Mutations in an antibody Fv designed against Actinodefensin-associated protein B

Target, Actinodefensin-associated protein B: MTAPARNPSGRFVLGPRVRLTWLPFGGAVLLNEKTLALAECVEEDAAVMGRLLAGERPDPGDPDVRRVVRDLLTSQWLVVTDEAK

Starting Fv: VH: QVQLQQSGPRLVRPSQTLSLTCAISGDSVSSRSFGWSWIRQSPSRGLEWLGRTYLHFQWRNDYAVSVKSRITVNPDTSRNQFTLQLNSVTPEDTALYYCAREKIHFIAPFSSVINYWGQGTLVTVSS VL: QSALTQPASVSGSPGQSITISCTGTSSNIGGGKYVNWYQQHPDKAPKVLLYEDSERASGVSSRFSGSKSGNTASLTISGLQAEDQADYHCSSLDSSNRTVFGGGTKLTVL

A model of the two together, with the target as the first chain:
Amino acid sequence: MTAPARNPSGRFVLGPRVRLTWLPFGGAVLLNEKTLALAECVEEDAAVMGRLLAGERPDPGDPDVRRVVRDLLTSQWLVVTDEAK
Amino acid sequence: QVQLQQSGPRLVRPSQTLSLTCAISGDSVSSRSFGWSWIRQSPSRGLEWLGRTYLHFQWRNDYAVSVKSRITVNPDTSRNQFTLQLNSVTPEDTALYYCAREKIHFIAPFSSVINYWGQGTLVTVSS
Amino acid sequence: QSALTQPASVSGSPGQSITISCTGTSSNIGGGKYVNWYQQHPDKAPKVLLYEDSERASGVSSRFSGSKSGNTASLTISGLQAEDQADYHCSSLDSSNRTVFGGGTKLTVL
């Protein structure tokens, strides 16, 4: 099931067993400790992810934000919790 | 705005190496958001993607199966350009050659789209 | 021998809608790989119309829309206009992330 680019009402958090490492020159690396899957977020995608994790609501009119949200949720790098903090 | 300027010979003899250069302005060949690729087009084969070079932790290449034994795509960071070398050409390699920029994303699934194409260079391989 | 199959040609009259199909396999489109669409007018380089299955490139009319189901992607052009007469190419990635193209479709506006 593809997650459409909608504004979820909950908070974005890291998926189960996911580790996030911010890179010093921008960007980030995600590691799933269970599957050993690895993903690089380039600087602009990492910035979107950082804002999501900080509680900012995604802009549904921005195709880059739609893509980042869709890809992060579909691959379970991020999940949405029911509780907004 | 990115601009891609192609250069290279338009006539190559069979068995020789076809070498083309694509100069980049408005971007860096070292950008981690982009890949740099070559595509060719002929009436009999249509569009045929040949390969890309891109920086993802280290310089990487992906090459089309049909040419992978003969192709090299290299970045040149000092001149902000990238090149195509295709060895041992035959008349079947006659085509219009494009260089291109791909927008690449590495969050799964890996994705790329060719969002800028060079002007094209018609290369004839003939004896 | 193209990795993706497109009809060789389609035609329509001004104001009509047409659909161009692009069929791959489980190793590319059916494996969850995004589909892109390119428009190419005679003697010009292609330009991107749609990417990520259905996202329109900047400046592309909403008359162009894309969809994907299973192994098949579709480009739909509504309200056909004379300037839509062009070649249309689909592309995707294979399981090794190589770009693969369809054979191209010539659209004729009658």

Binder residues carry the prefix H: (heavy chain) or L: (light chain), and target residues have no prefix. Numbering is sequential along each chain and follows no antibody scheme. All structures and binding effects, however plausible, were computed rather than measured.

The site combined strand residues (V29 and L38 to C41), loop residues V42 and W77, and helical segments at E43 to D45 and from P63 to S75. In the starting model, the heavy chain covered the acidic side. H:R32 formed a salt bridge with E40, which also met H:H56, while H:F57 lay against V29 and E40. E44 paired with H:K103 and hydrogen bonded to H:S33.

At the centre, in CDR-H3, H:H105 hydrogen bonded to D45 and R67, H:F106 rested on V42, and H:I107 sat among C41, D45, D71 and L72. The light chain faced the basic side, where L:E55 paired with R66 and L:E52 with R67 and R70. L:Y34 hydrogen bonded to R70 and D71.

Trial 1. H:F106N, in CDR-H3, was predicted to be neutral. The phenyl ring's contact with V42 gave way to a hydrogen bond between the backbones of H:N106 and E40, and H:I107 gained contact with V68. These gains may have offset the loss of nonpolar surface. The starting design remained the parent sequence.

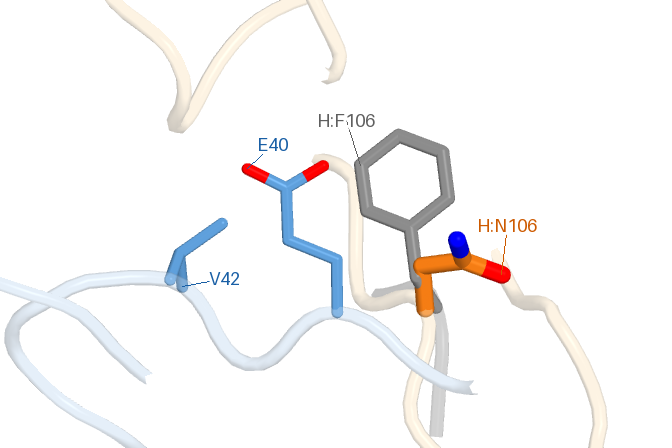
H:F106N beside E40 and V42, with the old side chain in gray, the new one in orange and target residues in blue. Here and below, any dashes link polar atoms that lie close in one sampled model; the text goes by what most predictions agree on, which may be fewer bonds.

Trial 2. L:K33R + L:Y34F, in CDR-L1, was predicted to bind better and became the parent sequence. Neither lysine nor arginine at L:33 made a lasting target contact. Without its hydroxyl, L:F34 gave up the hydrogen bonds to R70 and D71 and lay against R70. H:A108 gained contact with D71, while H:H105 lost its bond to D45 and L:E52 disengaged from R67. The tyrosine's hydrogen bonds thus appeared dispensable, although neither mutation could be credited alone.

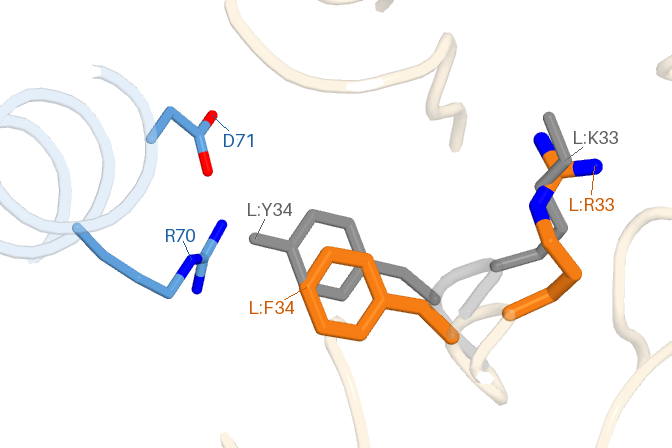
L:K33R + L:Y34F, shown with target residues R70 and D71.

Trial 3. H:R32L, in CDR-H1, was predicted to be strongly deleterious. Arginine had formed a salt bridge with E40, and the leucine variant could not be placed reliably on the target. Leucine is shorter and uncharged, so it was probably a poor partner for this acidic patch. H:R32 was retained.

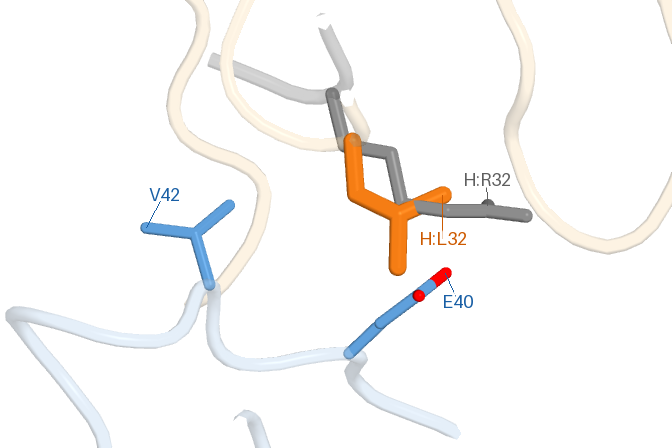
H:R32L, shown with target residues E40 and V42.

Trial 4. H:F106L was expected to hurt binding and was not kept. In the parent sequence the phenylalanine now only grazed A39 and E40, and leucine did the same. Added contacts of H:F57 with L38 and L:E52 with R67 left the decline unexplained.

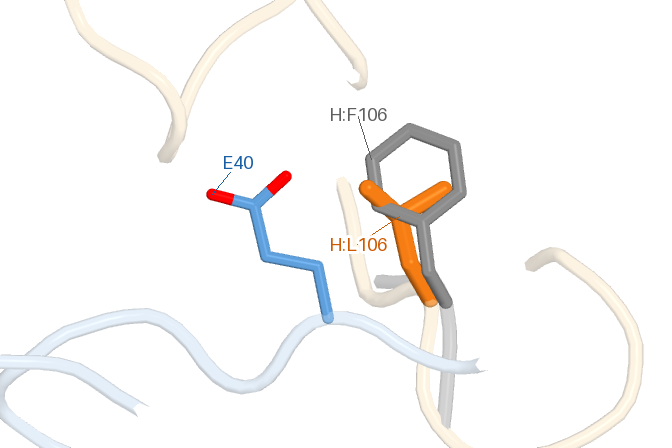
H:F106L, shown with target residue E40.

Trial 5. H:I107L, in CDR-H3, left predicted binding about the same. Leucine preserved the packing against C41, D71 and L72 and the backbone hydrogen bond to W77, lost D45, and added a backbone hydrogen bond to S75. Elsewhere, H:R32 settled against E40 and H:F57 against L38 and A39, while H:H56 lost its hydrogen bond to E40. The pocket seemed to accept a differently branched nonpolar side chain of equal size. The parent sequence was unchanged.

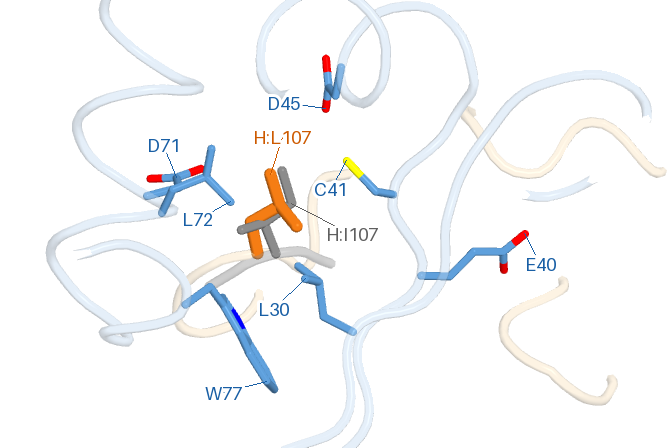
H:I107L among target residues L30, E40, C41, D45, D71, L72 and W77.

Trial 6. L:S54Y, in CDR-L2, was predicted to be neutral and was not adopted. Serine had no persistent partner, whereas tyrosine reached P4 near the target's N terminus. H:F57 also met L38, and L:E52 met R67. Extra contact outside the main site apparently added little.

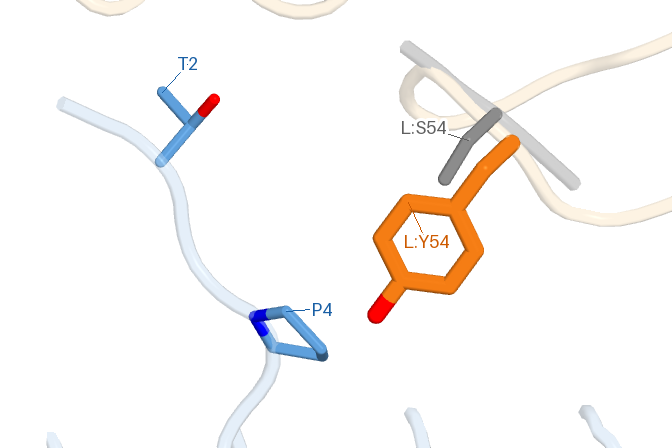
L:S54Y, shown with target residues T2 and P4.

Trial 7. H:A108R + L:Y51F was predicted to bind far worse and was dropped. In CDR-H3, arginine kept alanine's contact with D71 and added a salt bridge to it, but also brought a positive charge close to R70. In the framework, L:F51 lost the tyrosine's faint contact with P63. Repulsion from R70 may have outweighed the new ion pair, although the missing hydroxyl could also have contributed.

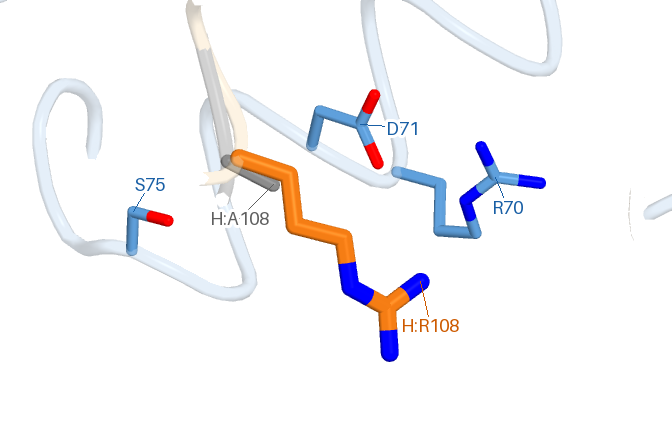
H:A108R, shown with target residues R70, D71 and S75.

Trial 8. H:I107E + L:E55Y was expected to hurt binding severely. No dependable bound arrangement emerged, and the parent sequence stood. The first mutation put a carboxylate where isoleucine had packed against C41, L72 and the acidic D45 and D71. The second removed the CDR-L2 charge that paired with R66. Either could plausibly have disrupted the interface.

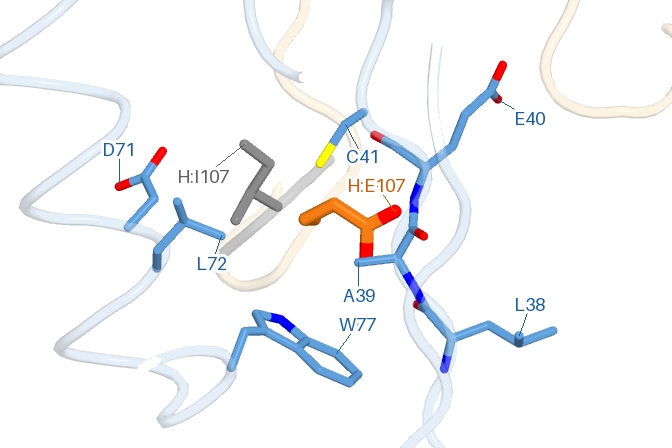
H:I107E laid onto the parent sequence's pose, with target residues L38, A39, E40, C41, D71, L72 and W77.

Trial 9. For H:F57Y + L:E55D, the predicted effect was strongly deleterious. The variant's position on the target was uncertain, so its contacts could not be assigned. Tyrosine added a hydroxyl to the CDR-H2 ring that had rested on V29 and E40, and aspartate shortened the side chain that had reached R66. Both changes were conservative, suggesting a close fit at one or both positions. Neither was kept.

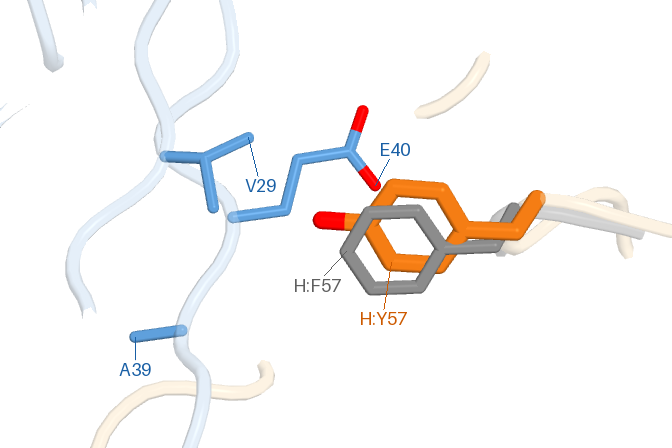
H:F57Y laid onto the parent sequence's pose, with target residues V29, A39 and E40.

Trial 10. H:I107V was predicted to bind worse. Valine retained C41, D71, L72 and the backbone bond to W77 but lost D45, while H:F57 gained L38 and L:E52 gained R67. Leucine had also lost D45 without a predicted penalty, so valine's smaller volume was the likelier cause. Isoleucine stayed.

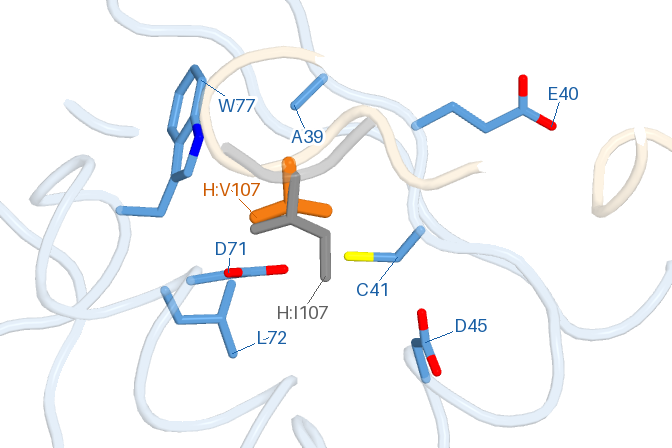
H:I107V among target residues A39, E40, C41, D45, D71, L72 and W77.

Trial 11. H:N115D, in CDR-H3, was predicted to be deleterious and was set aside. Neither residue touched the target consistently, and the only change was L:E52 coming to rest against R67. The contacts did not account for the result.

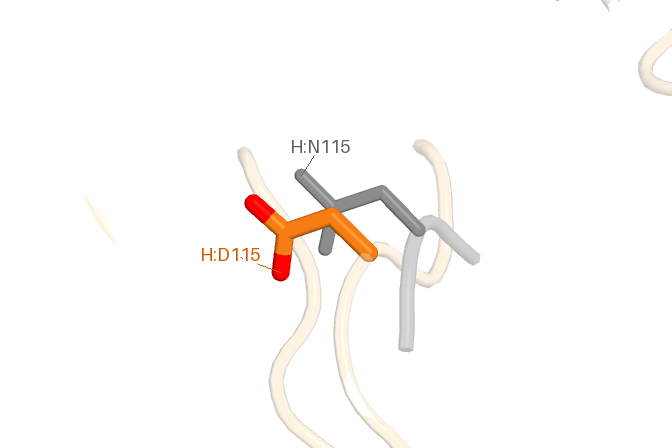
H:N115D, with no target residue near enough to be drawn.

Trial 12. The framework mutation L:Y51A was expected to hurt binding greatly and was rejected. Tyrosine had merely brushed P63, and alanine made no stable contact. So small a change at the interface suggested an indirect role for the ring, perhaps in supporting neighbouring binding loops.

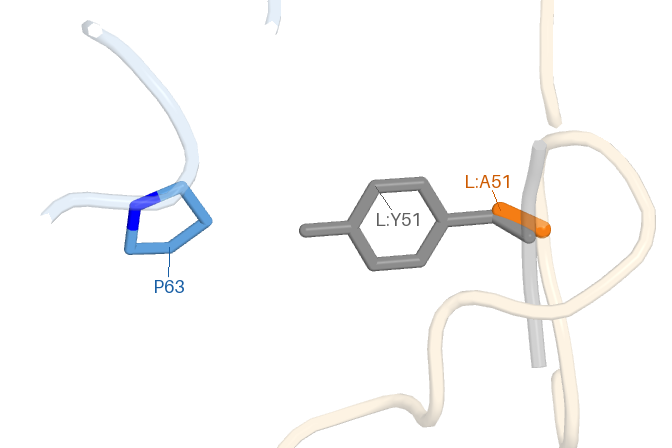
L:Y51A, shown with target residue P63.

Trial 13. H:F106L + L:E52D was predicted to bind much worse. At H:106, marginal contacts shifted from A39 and E40 to E40 and V42. In CDR-L2, the shorter aspartate lost the salt bridge to R70 and only skimmed R67 and R70. H:F106L alone had carried a smaller penalty, so the lost salt bridge probably added to it. The parent sequence was retained.

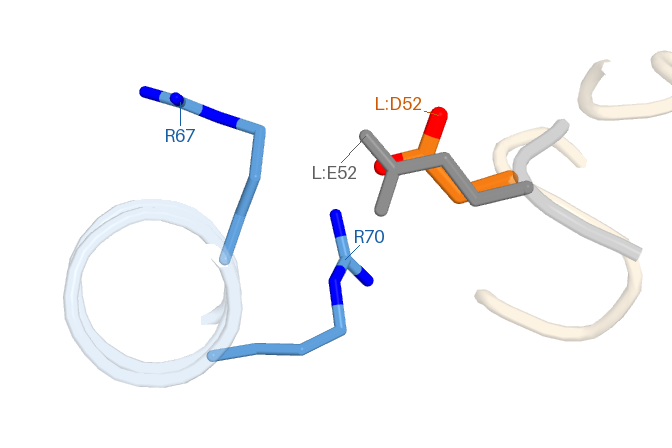
L:E52D, shown with target residues R67 and R70.

Trial 14. H:P109G, in CDR-H3, was predicted to be beneficial and entered the parent sequence. Proline had lightly touched S75, and glycine had no regular target contact. The gains lay elsewhere: H:H105 recovered its hydrogen bond to D45, H:F106 its contact with V42, and L:E52 its packing against R67. Releasing proline's constraint on the backbone may have let the loop seat more closely.

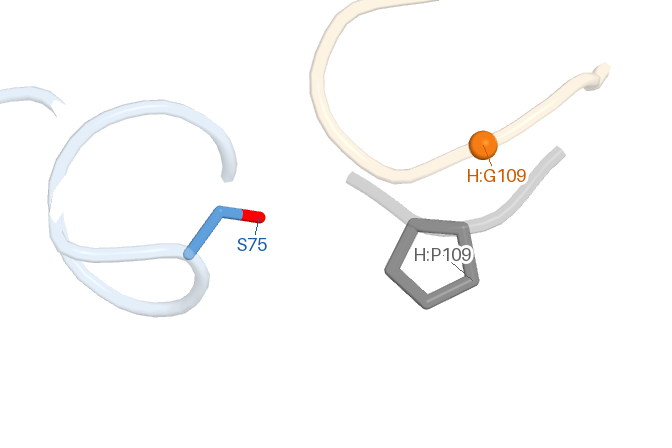
H:P109G, shown with target residue S75.

Trial 15. H:F106Y was expected to help binding and was carried forward. Tyrosine lay against E40 and V42 just as phenylalanine had, and a salt bridge between L:E52 and R67 was lost, so the contacts gave no clear reason for the gain. A ring with a polar tip may have suited this partly charged, partly nonpolar surface. Some preference for polarity would also fit the earlier tolerance of asparagine but not leucine.

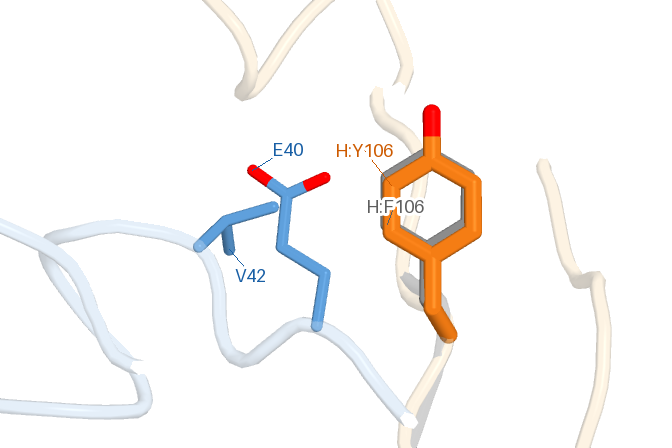
H:F106Y, shown with target residues E40 and V42.

Trial 16. H:H56R + H:Y106F was predicted to be deleterious, and neither mutation was kept. In CDR-H2, arginine turned histidine's packing against E40 into a salt bridge, and L:F34 gained contact with R70. However, H:F106 only grazed A39 and E40 where tyrosine had rested on E40 and V42, and H:H105 lost its bond to D45. Undoing the previous mutation probably contributed, while the arginine's own effect remained unresolved.

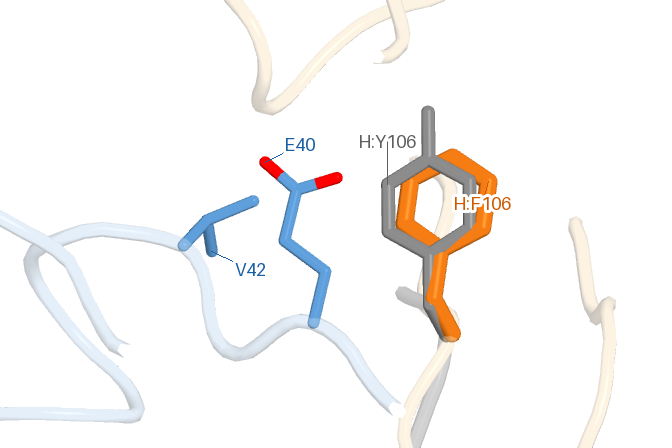
H:Y106F, shown with target residues E40 and V42.

Trial 17. With H:K103P, in CDR-H3, the design was predicted to bind far worse. Lysine had formed a salt bridge with E44, and the variant yielded no trustworthy model of the complex. Proline both removed the charge and restricted the backbone, and either effect could have been responsible. Lysine was retained.

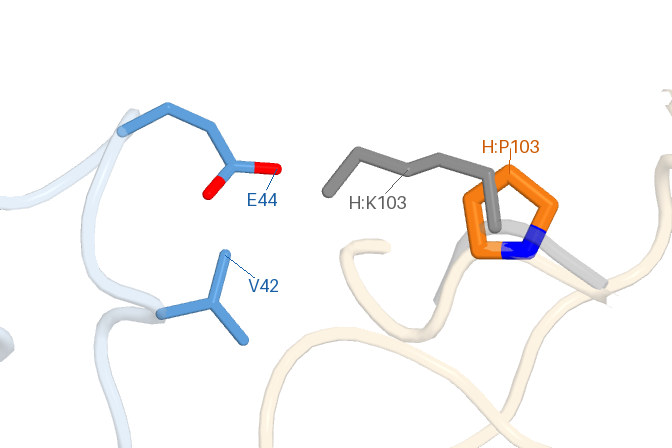
H:K103P laid onto the parent sequence's pose, with target residues V42 and E44.

The best design came from trial 15 and carried L:K33R + L:Y34F + H:P109G + H:F106Y. It was predicted to bind far better than the starting Fv, and its interface was modelled with confidence.

Final Fv: VH: QVQLQQSGPRLVRPSQTLSLTCAISGDSVSSRSFGWSWIRQSPSRGLEWLGRTYLHFQWRNDYAVSVKSRITVNPDTSRNQFTLQLNSVTPEDTALYYCAREKIHYIAGFSSVINYWGQGTLVTVSS VL: QSALTQPASVSGSPGQSITISCTGTSSNIGGGRFVNWYQQHPDKAPKVLLYEDSERASGVSSRFSGSKSGNTASLTISGLQAEDQADYHCSSLDSSNRTVFGGGTKLTVL

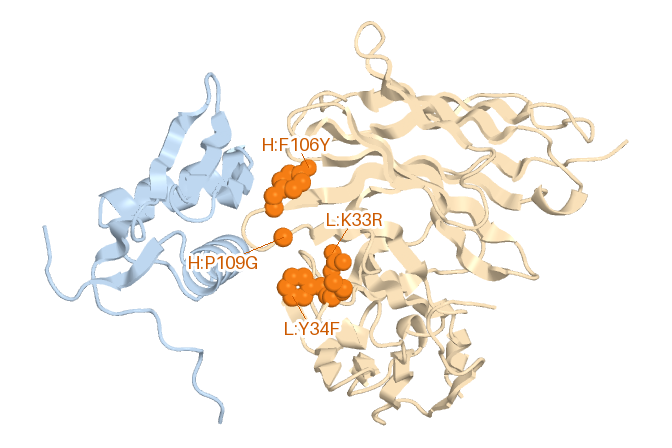
The final complex, with the target in pale blue, the binder in pale orange and side chains that differ from the start as orange spheres.

Overall, the predictions favored a binder that matched the target's charged flanks and filled the space between them. The acidic side called for long basic residues at H:32 and H:103, facing E40 and E44. The basic helix was best met by glutamates at L:52 and L:55, reaching R70 and R66, although these positions were changed only in paired mutations. Between the flanks, H:107 needed a nonpolar side chain the size of isoleucine or leucine against C41, D71 and L72. Tyrosine was favored at H:106 and glycine at H:109, with H:H105 bonding to D45 and R67, a small H:A108 against D71, and H:F57 on V29 and L38.

The predictions argued against shrinking H:107, placing leucine at H:106 or aspartate at H:115, introducing proline at H:103, and removing the framework ring at L:51. Less directly, they disfavored shortening the light-chain glutamates and putting like charges together, as with glutamate at H:107 or arginine at H:108.